Fitting an antibody to a helical surface of a DjlA N-terminal domain-containing protein

A binder for this site must cover hydrophobic side chains, including Phe, Met, Leu and Ile, while accommodating acidic and basic neighbours that are costly to strip of water. The surface, mostly helical, belongs to a co-chaperone DjlA N-terminal domain-containing protein from Bacteroidota, and the binder is an antibody Fv. All structures and binding effects here are computed predictions, not measurements.

Target: MYTNVVNNQDQALCHLFFHCCLEDNQFTEAEMDNLSGKLVTLGLQPKVHIKDELISYRSYKPSITSENEKAYLAWLIQLIRPVNELALYSYCVELCISDPTLDAREASFLSLLAEILDIRPDIAMIIEKLMAQRKTVELQKVF

Starting Fv: VH: QVQLVQSGAEVKKPGASVKVSCKASGYTFTSYSIVWVRQAPGQGLEWMGDLNPDTGDAFYSENFKGRVTMTRDTSTSTVYMELSSLRSEDTAVYYCARNTYFFDVITHWGQGTLVTVSS VL: DIQMTQSPSSLSASVGDRVTITCQASQDINELLSWYQQKPGKAPKLLIYYADFLYDGVPSRFSGSGSGQDYTLTISSLQPEDFATYYCLQSKSDPYTFGQGTKLEIK

The two are predicted to dock like this:
């Protein structure tokens, strides 16, 4: 059960990022690169054993359903206690959009996350659009 | 695109040293570790050790500890592997490869460097 | 050190055959296992990581499975280009250790 293995801020952030990347049970090289860059930027590599945390996440991930996902995310966010919630949301959006489109699962997940973070819907929409446009430029090399 | 380009083939005498270079491009050099793997003619793959390009820390296989040194130059995005006190059984192709720190997945390999040790 | 034992060391098969290669670890490696293909004179190429994740660009006829100590690479319908040597690698613990390899020959 996730409440037994995710017990601090650094773990919770790490597992939130895993959930963004592994939602559709795929973990592409692009997702590995994106996640690795964020972990380095945030200085998480000396604070958690990433390999152990990934094994732990994969162990409990099958128990996360559409019925309990909100409770799971609320557990993670109460441990993270973000003061820069817009930045956190933007990191999560960027991890979800491996291509410039969101599928229904990603949209549902991001909607739940925005609600838990108390982000205004119009602000969440702007962040999603910004990250999608940046991704399009990365892929097409054209503004 | 990720590329690892290695220095050219070397011929050495027993007792000498060899230093193989591996120039990385197409990604953030300090965000991934580099492993070194060798393959003797007709044989399998043998892990030699790894280097964290961000810190410069390295871990060496016991089979090579004391004879191998791994270093990097972040300004040129290049890693080096130096093997000393060469023996004929060190004749092999030496590969550098990119490993993810966090996931321990070797994704990209250099083209290999043949080192021949002969009297 | 964790020992990796591959079986078989070599095999011959026909185009269209289903091929299975196994690796056994000397202890539990928690699915931290990768499969590599190596053609003569070339560097290894990643096929499968974390026991069952297909690497980008690898044909879907390749699949991996297993847990604990026992892992399997499967080629569902062998193609002529699959002639190669295949290696497993455990990355749970330093030192990383490869299996001894499986040479696959196409009839």
């Amino acid at each position: 059960m996730y409440t037994n293995v995710v017990n601090n801020q650094d773990q919770a952030l790490c597992h939130l990022f895993f959930h963004c990347c592994l939602e559709d049970n795929q973990f592409t090289e692009a997702e590995m690169d994106n996640l690795s860059g964020k972990l380095v930027t945030l200085g998480l590599q000396p604070k958690v054993h990433i390999k152990d945390e990934l094994i732990s996440y994969r162990s409990y991930k099958p128990s996360i359903t559409s019925e309990n996902e909100k409770a799971y995310l609320a557990w993670l966010i109460q441990l993270i206690r973000p003061v820069n919630e817009l930045a956190l949301y933007s990191y999560c959006v960027e991890l979800c959009i491996s291509d410039p489109t969101l599928d229904a699962r990603e949209a549902s997940f991001l909607s739940l996350l925005a609600e838990i973070l108390d982000i205004r819907p119009d602000i969440a929409m702007i962040i999603e659009k910004l990250m999608a446009q940046r991704k399009t430029v990365e892929l097409q090399k054209v503004f | 695109q990720v590329q690892l380009v290695q220095s050219g083939a070397e011929v050495k005498k027993p007792g000498a040293s060899v230093k193989v270079s591996c120039k990385a491009s197409g990604y953030t050099f300090t965000s991934y570790s580099i492993v070194w793997v060798r393959q003797a003619p007709g044989q399998g793959l043998e892990w030699m050790g790894d280097l964290n390009p961000d810190t410069g820390d390295a871990f060496y296989s016991e089979n090579f500890k004391g004879r191998v040194t791994m270093t990097r130059d972040t300004s040129t995005s290049t890693v080096y592997m130096e093997l000393s006190s060469l023996r004929s059984e060190d004749t092999a192709v030496y590969y550098c490869a990119r490993n993810t720190y966090f996931f321990d997945v070797i994704t990209h390999w250099g083209q290999g460097t043949l080192v021949t040790v002969s009297s | 050190d964790i020992q990796m034992t591959q079986s078989p060391s070599s095999l011959s098969a026909s185009v269209g055959d289903r091929v299975t290669i196994t690796c056994q670890a000397s202890q539990d490696i928690n699915e931290l296992l990768s499969w590599y293909q190596q053609k003569p004179g070339k560097a290894p190429k990643l096929l499968i990581y974390y026991a069952d994740f297909l690497y980008d660009g690898v044909p879907s006829r390749f699949s991996g499975s297993g847990s604990g100590q026992d892992y399997t690479l499967t080629i569902s319908s062998l193609q002529p280009e699959d002639f190669a040597t295949y290696y497993c690698l455990q990355s749970k613990s330093d030192p990383y250790t490869f299996g001894q390899g499986t040479k696959l020959e196409i009839k």

Numbering is sequential along each chain. Antibody residues are marked VH or VL, and unmarked residues belong to the target. Each mutant is made from, and compared with, the best design so far, called the incumbent.

The first mutant changes VH serine 31 to arginine and VH phenylalanine 103 to valine. The serine has no stable contact, while the phenylalanine lies against Phe27, Met32, Leu35 and Leu54. The predicted effect is neutral, and neither mutation is kept. The arginine pairs with Asp33, and the valine only grazes Leu54. VH Phe102 takes over much of the vacated patch, which may cushion the loss.

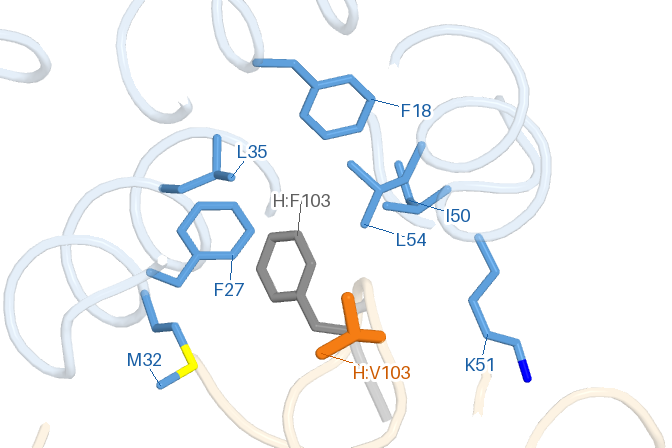
VH phenylalanine 103 to valine near Phe27, Met32, Leu35 and Leu54, with the old side chain gray, the new one orange and target residues blue. The close-ups each come from a single predicted structure, whose polar contacts are dashed; some don't hold up in repeat predictions, and the text doesn't count them.

VL serine 91 to aspartate alters a residue whose backbone hydrogen-bonds to Lys51. This mutant outperforms the starting design in silico and becomes the incumbent. The backbone bond persists, and elsewhere VL Glu31 pairs with Arg58 and VH Val105 meets Met32. A negative charge near Lys51 is plausibly favorable, although no direct salt bridge appears in this model.

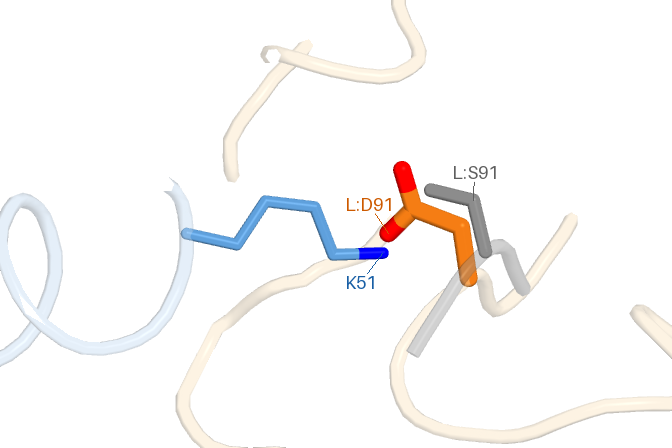
VL serine 91 to aspartate, beside Lys51.

Next, VH aspartate 104 to threonine accompanies VL tyrosine 50 to phenylalanine. The aspartate forms a salt bridge with Lys51, and the tyrosine rests on Leu54, with a backbone hydrogen bond involving Arg58. Predicted binding is about level, so the incumbent stays. Threonine hydrogen-bonds to Lys51 and phenylalanine covers Phe27 and Leu54, suggesting that each preserves part of the old role.

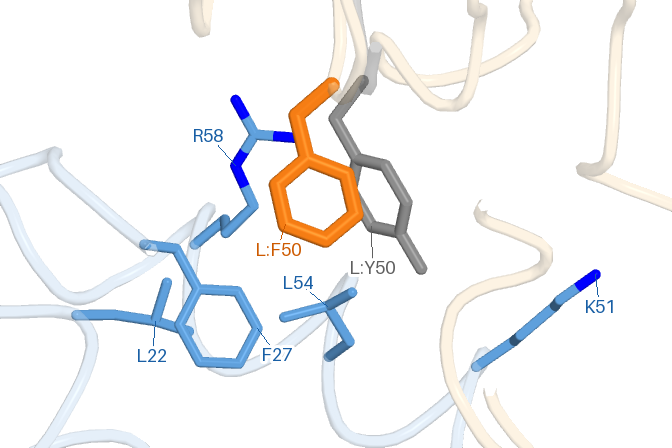
VL tyrosine 50 to phenylalanine, near Phe27, Leu54 and Arg58.

VH tyrosine 32 to leucine and VL tyrosine 96 to serine replace hydrogen-bond partners of Asp33 and Lys51, respectively. The pair underperforms in silico and is dropped. Neither new residue holds a target contact. Leaving charged groups with fewer partners is a likely cost, but the two contributions cannot be separated.

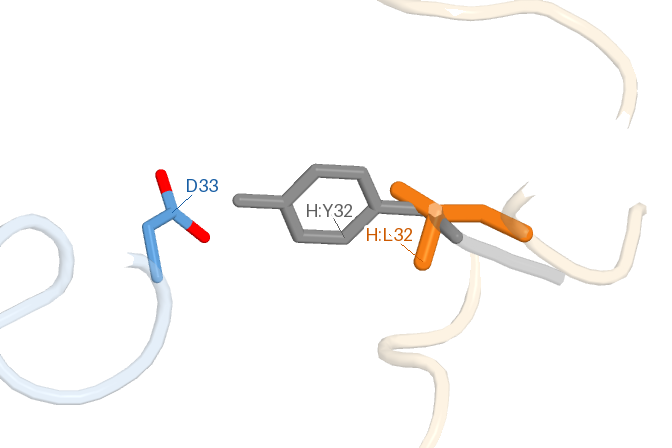
VH tyrosine 32 to leucine, beside Asp33.

Another mutant combines VH phenylalanine 102 to alanine with VL leucine 32 to phenylalanine. The VH ring spans Ser36, Leu39, Val40, Gln45 and Ile50, and the VL leucine touches Ile55. The prediction hardly moves, and the incumbent stands. Alanine retains only Ser36, but the new VL ring reaches Lys51, Leu54 and Ile55, and VH Tyr101 meets Val40. Gains and losses in packing may cancel.

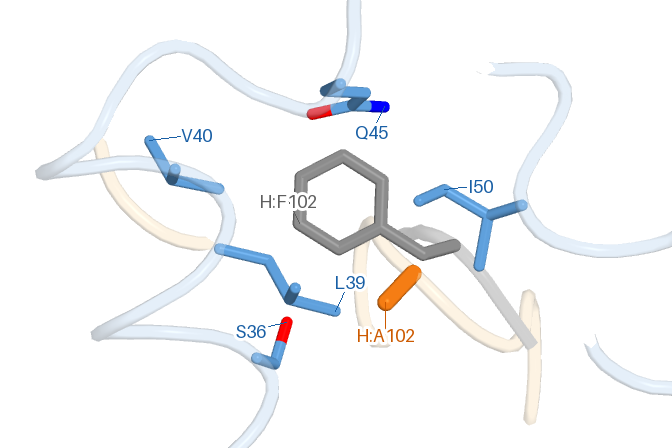
VH phenylalanine 102 to alanine, with Ser36, Leu39, Val40, Gln45 and Ile50.

VL tyrosine 55 to phenylalanine is paired with the reversion of VL aspartate 91 to serine. The tyrosine hydrogen-bonds to Glu29, and the aspartate's backbone to Lys51. Here the predicted effect is negative, and both are discarded. Phenylalanine still touches Glu29 but cannot donate a hydrogen bond, while serine keeps the backbone bond without the charge. Either loss could be responsible.

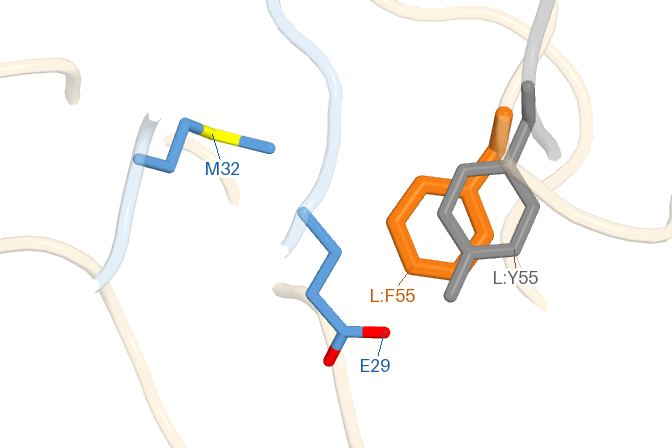
VL tyrosine 55 to phenylalanine, near Glu29 and Met32.

VL leucine 32 to tyrosine revisits the contact with Ile55, this time alone. The mutant underperforms the incumbent in silico and is set aside. Tyrosine lies against Lys51 and Ile55 and hydrogen-bonds to Asp52, yet VL Asn30, VL Tyr55 and VH Val105 each lose packing. The contacts give no clear explanation, though these rearrangements may outweigh the added bonds.

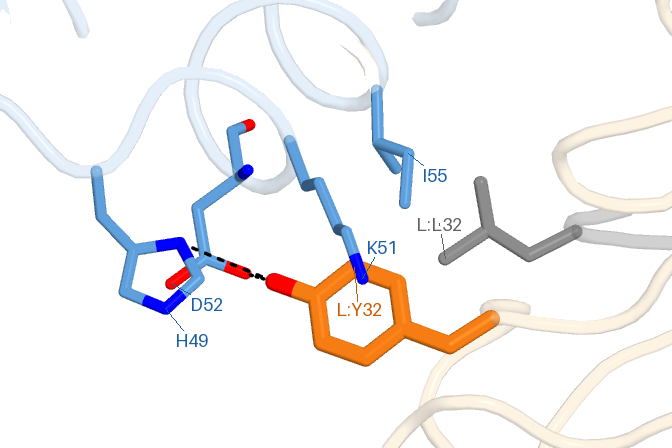
VL leucine 32 to tyrosine, with His49, Lys51, Asp52 and Ile55.

In CDR-H3, VH tyrosine 101 to proline comes with VH threonine 107 to glycine. The tyrosine leans on Gln45, and the threonine just brushes Glu29. The predicted effect is positive, and both mutations enter the incumbent. The proline backbone hydrogen-bonds to Ser36, while glycine makes no stable contact. VH Thr100 now meets Met32, and VH His108 and VL Asp56 gain hydrogen bonds to Glu29. Since proline restricts a backbone and glycine frees it, the pair may seat the loop better.

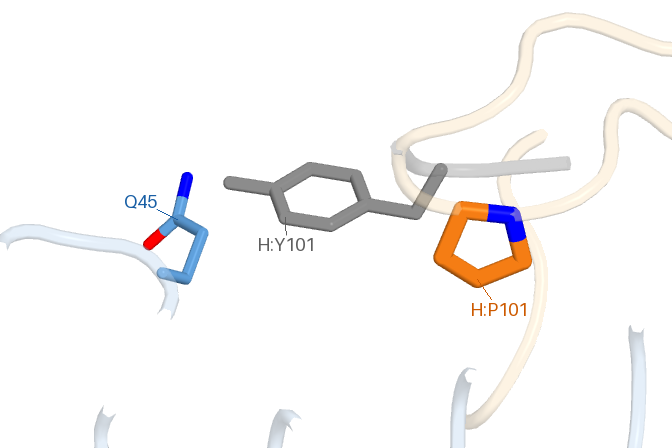
VH tyrosine 101 to proline, beside Gln45.

VH aspartate 104 to tyrosine again replaces the salt-bridge partner of Lys51. In silico it underperforms by a wide margin, and the aspartate stays. Tyrosine scarcely reaches the lysine, and VH Phe103 loses contact with Ile50. Given the earlier threonine mutant, the position seems to need a compact polar partner for Lys51, though not necessarily a charged one.

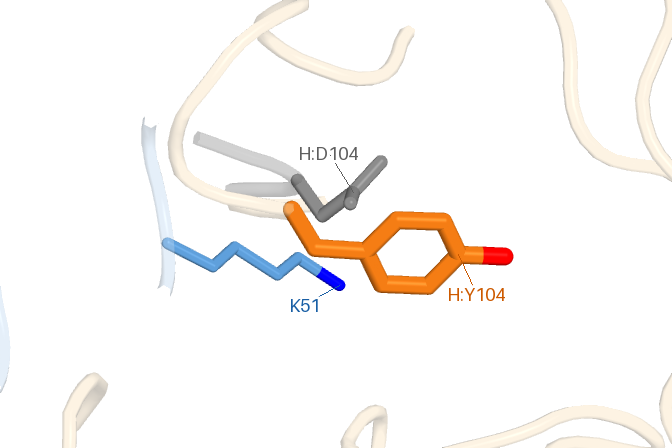
VH aspartate 104 to tyrosine, beside Lys51.

VH asparagine 52 to aspartate is tested with VL aspartate 91 to serine. The asparagine has no stable contact, while VL Asp91 by now adds a salt bridge to its backbone bond with Lys51. Predicted binding is essentially unchanged, and the incumbent is retained. VH Asp52 makes no lasting contact either, and serine keeps only the backbone bond. The value of the charge at VL 91 may therefore depend on context.

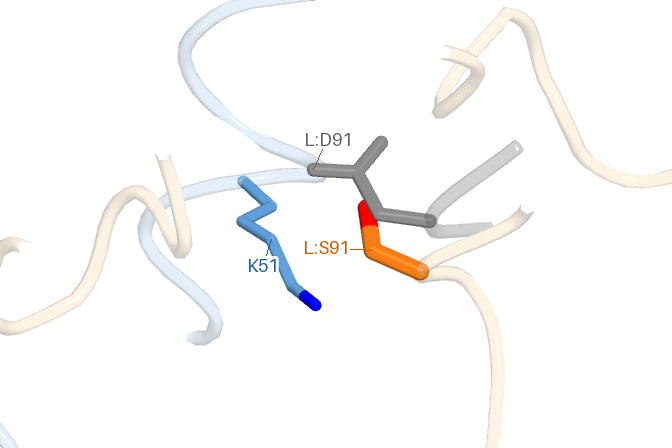
VL aspartate 91 to serine, beside Lys51.

VH phenylalanine 102 to histidine changes the ring over Ser36, Leu39, Val40, Gln45 and Ile50. The two designs tie in silico, so phenylalanine remains. Histidine keeps Gln45 and Ile50 and hydrogen-bonds to the former, while VH Phe103 spreads onto Ser36 and Leu39. The polar bond and the neighbour's help probably offset the reduced coverage.

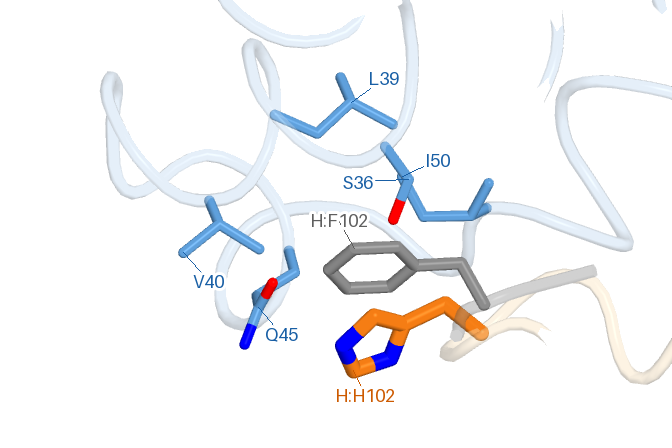
VH phenylalanine 102 to histidine, with Ser36, Leu39, Val40, Gln45 and Ile50.

VL asparagine 30 to tryptophan joins VL tyrosine 49 to methionine. The asparagine touches Ile55, and the framework tyrosine contacts Met32 and hydrogen-bonds to the Phe27 backbone. Together they have a negative predicted effect and are not adopted. Tryptophan still touches just Ile55, and methionine lies against Phe27 and Met32 without the hydrogen bond. The lost bond, the added bulk, or both may be at fault.

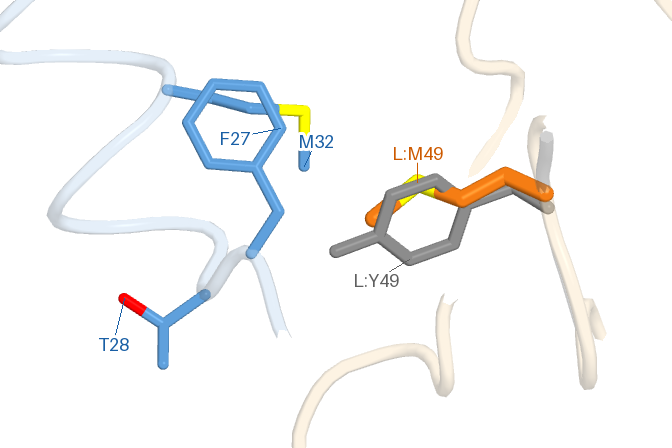
VL tyrosine 49 to methionine, near Phe27, Thr28 and Met32.

VH phenylalanine 102 to tyrosine is combined with VL tyrosine 96 to phenylalanine. The VH ring covers the patch around Leu39 and Ile50, whereas the VL ring now only skims Lys51. This mutant outperforms the incumbent in silico and replaces it. VH Tyr102 keeps Leu39, Val40, Gln45 and Ile50 and adds a hydrogen bond to the Gln45 backbone, while VL Phe96 stays marginal. VH Phe103 extends its packing, and VL Asn30 bonds to Asp52. Aromatic coverage plus a polar anchor is an attractive explanation, although neither mutation is tested alone.

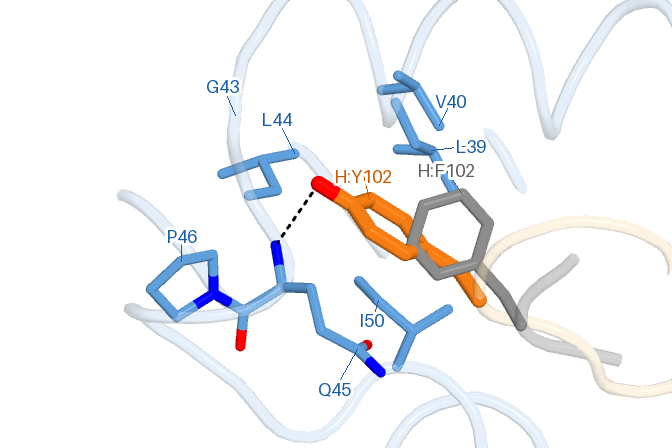
VH phenylalanine 102 to tyrosine, near Leu39, Val40, Gln45 and Ile50.

VL asparagine 30 to lysine replaces that new hydrogen-bond partner of Asp52. The predicted effect is strongly negative, and the asparagine is kept. Lysine settles on Ile55 without pairing with Asp52, and several contacts vanish, including the bond from VH Pro101 to Ser36. As tryptophan also appears in a poorer mutant, long or bulky side chains may fit badly here.

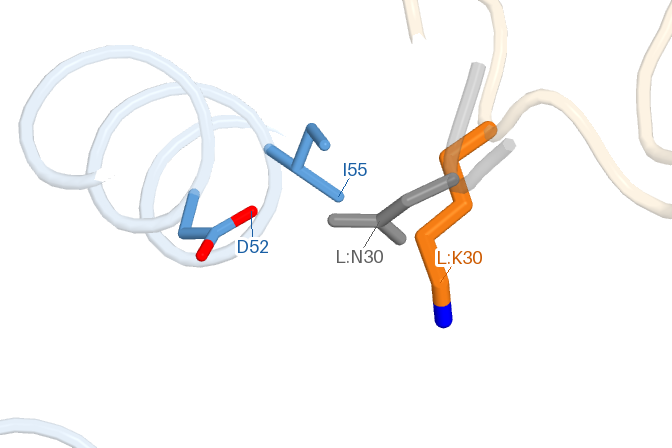
VL asparagine 30 to lysine, with Asp52 and Ile55.

The best design thus carries VH Pro101, Tyr102 and Gly107 with VL Asp91 and Phe96. It far outperforms the starting Fv in silico, and its interface is modelled with confidence.

Final Fv: VH: QVQLVQSGAEVKKPGASVKVSCKASGYTFTSYSIVWVRQAPGQGLEWMGDLNPDTGDAFYSENFKGRVTMTRDTSTSTVYMELSSLRSEDTAVYYCARNTPYFDVIGHWGQGTLVTVSS VL: DIQMTQSPSSLSASVGDRVTITCQASQDINELLSWYQQKPGKAPKLLIYYADFLYDGVPSRFSGSGSGQDYTLTISSLQPEDFATYYCLQDKSDPFTFGQGTKLEIK

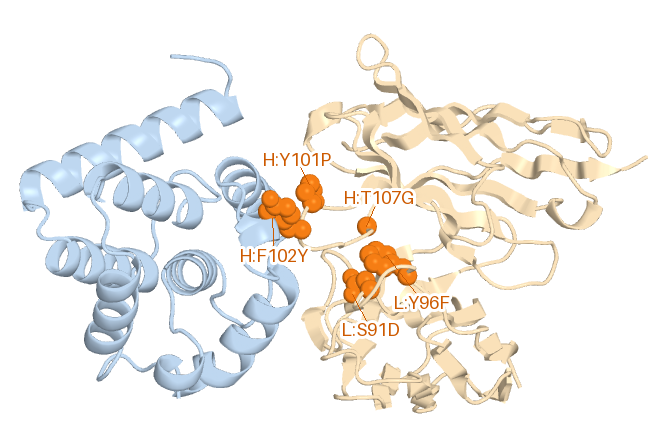
The final complex, with the target pale blue, the binder pale orange and side chains that differ from the start as orange spheres.

For this target, the predictions favor aromatic coverage of the hydrophobic patch by CDR-H3, with VH Phe103 over Met32, Leu35 and Leu54 and VH Tyr102 over Leu39, Val40 and Ile50. Smaller residues can be tolerated there when neighbours appear to compensate. Proline at VH 101 and glycine at VH 107 are favored as a pair.

Around the patch, the models favor well-placed polar partners. Lys51 takes a compact polar residue at VH 104, supported by VL Asp91. Tyrosines at VH 32, VL 55 and VL 49 bond to Asp33, Glu29 and the Phe27 backbone, although the evidence for each comes from a double mutant. VH Arg98 pairs with Glu29, VL Glu31 and VL Asp52 pair with Arg58, and VL Asn30 bonds to the target's Asp52. The predictions argue against tyrosine at VH 104 or VL 32, lysine at VL 30, and giving up hydrogen bonds at the rim without a replacement.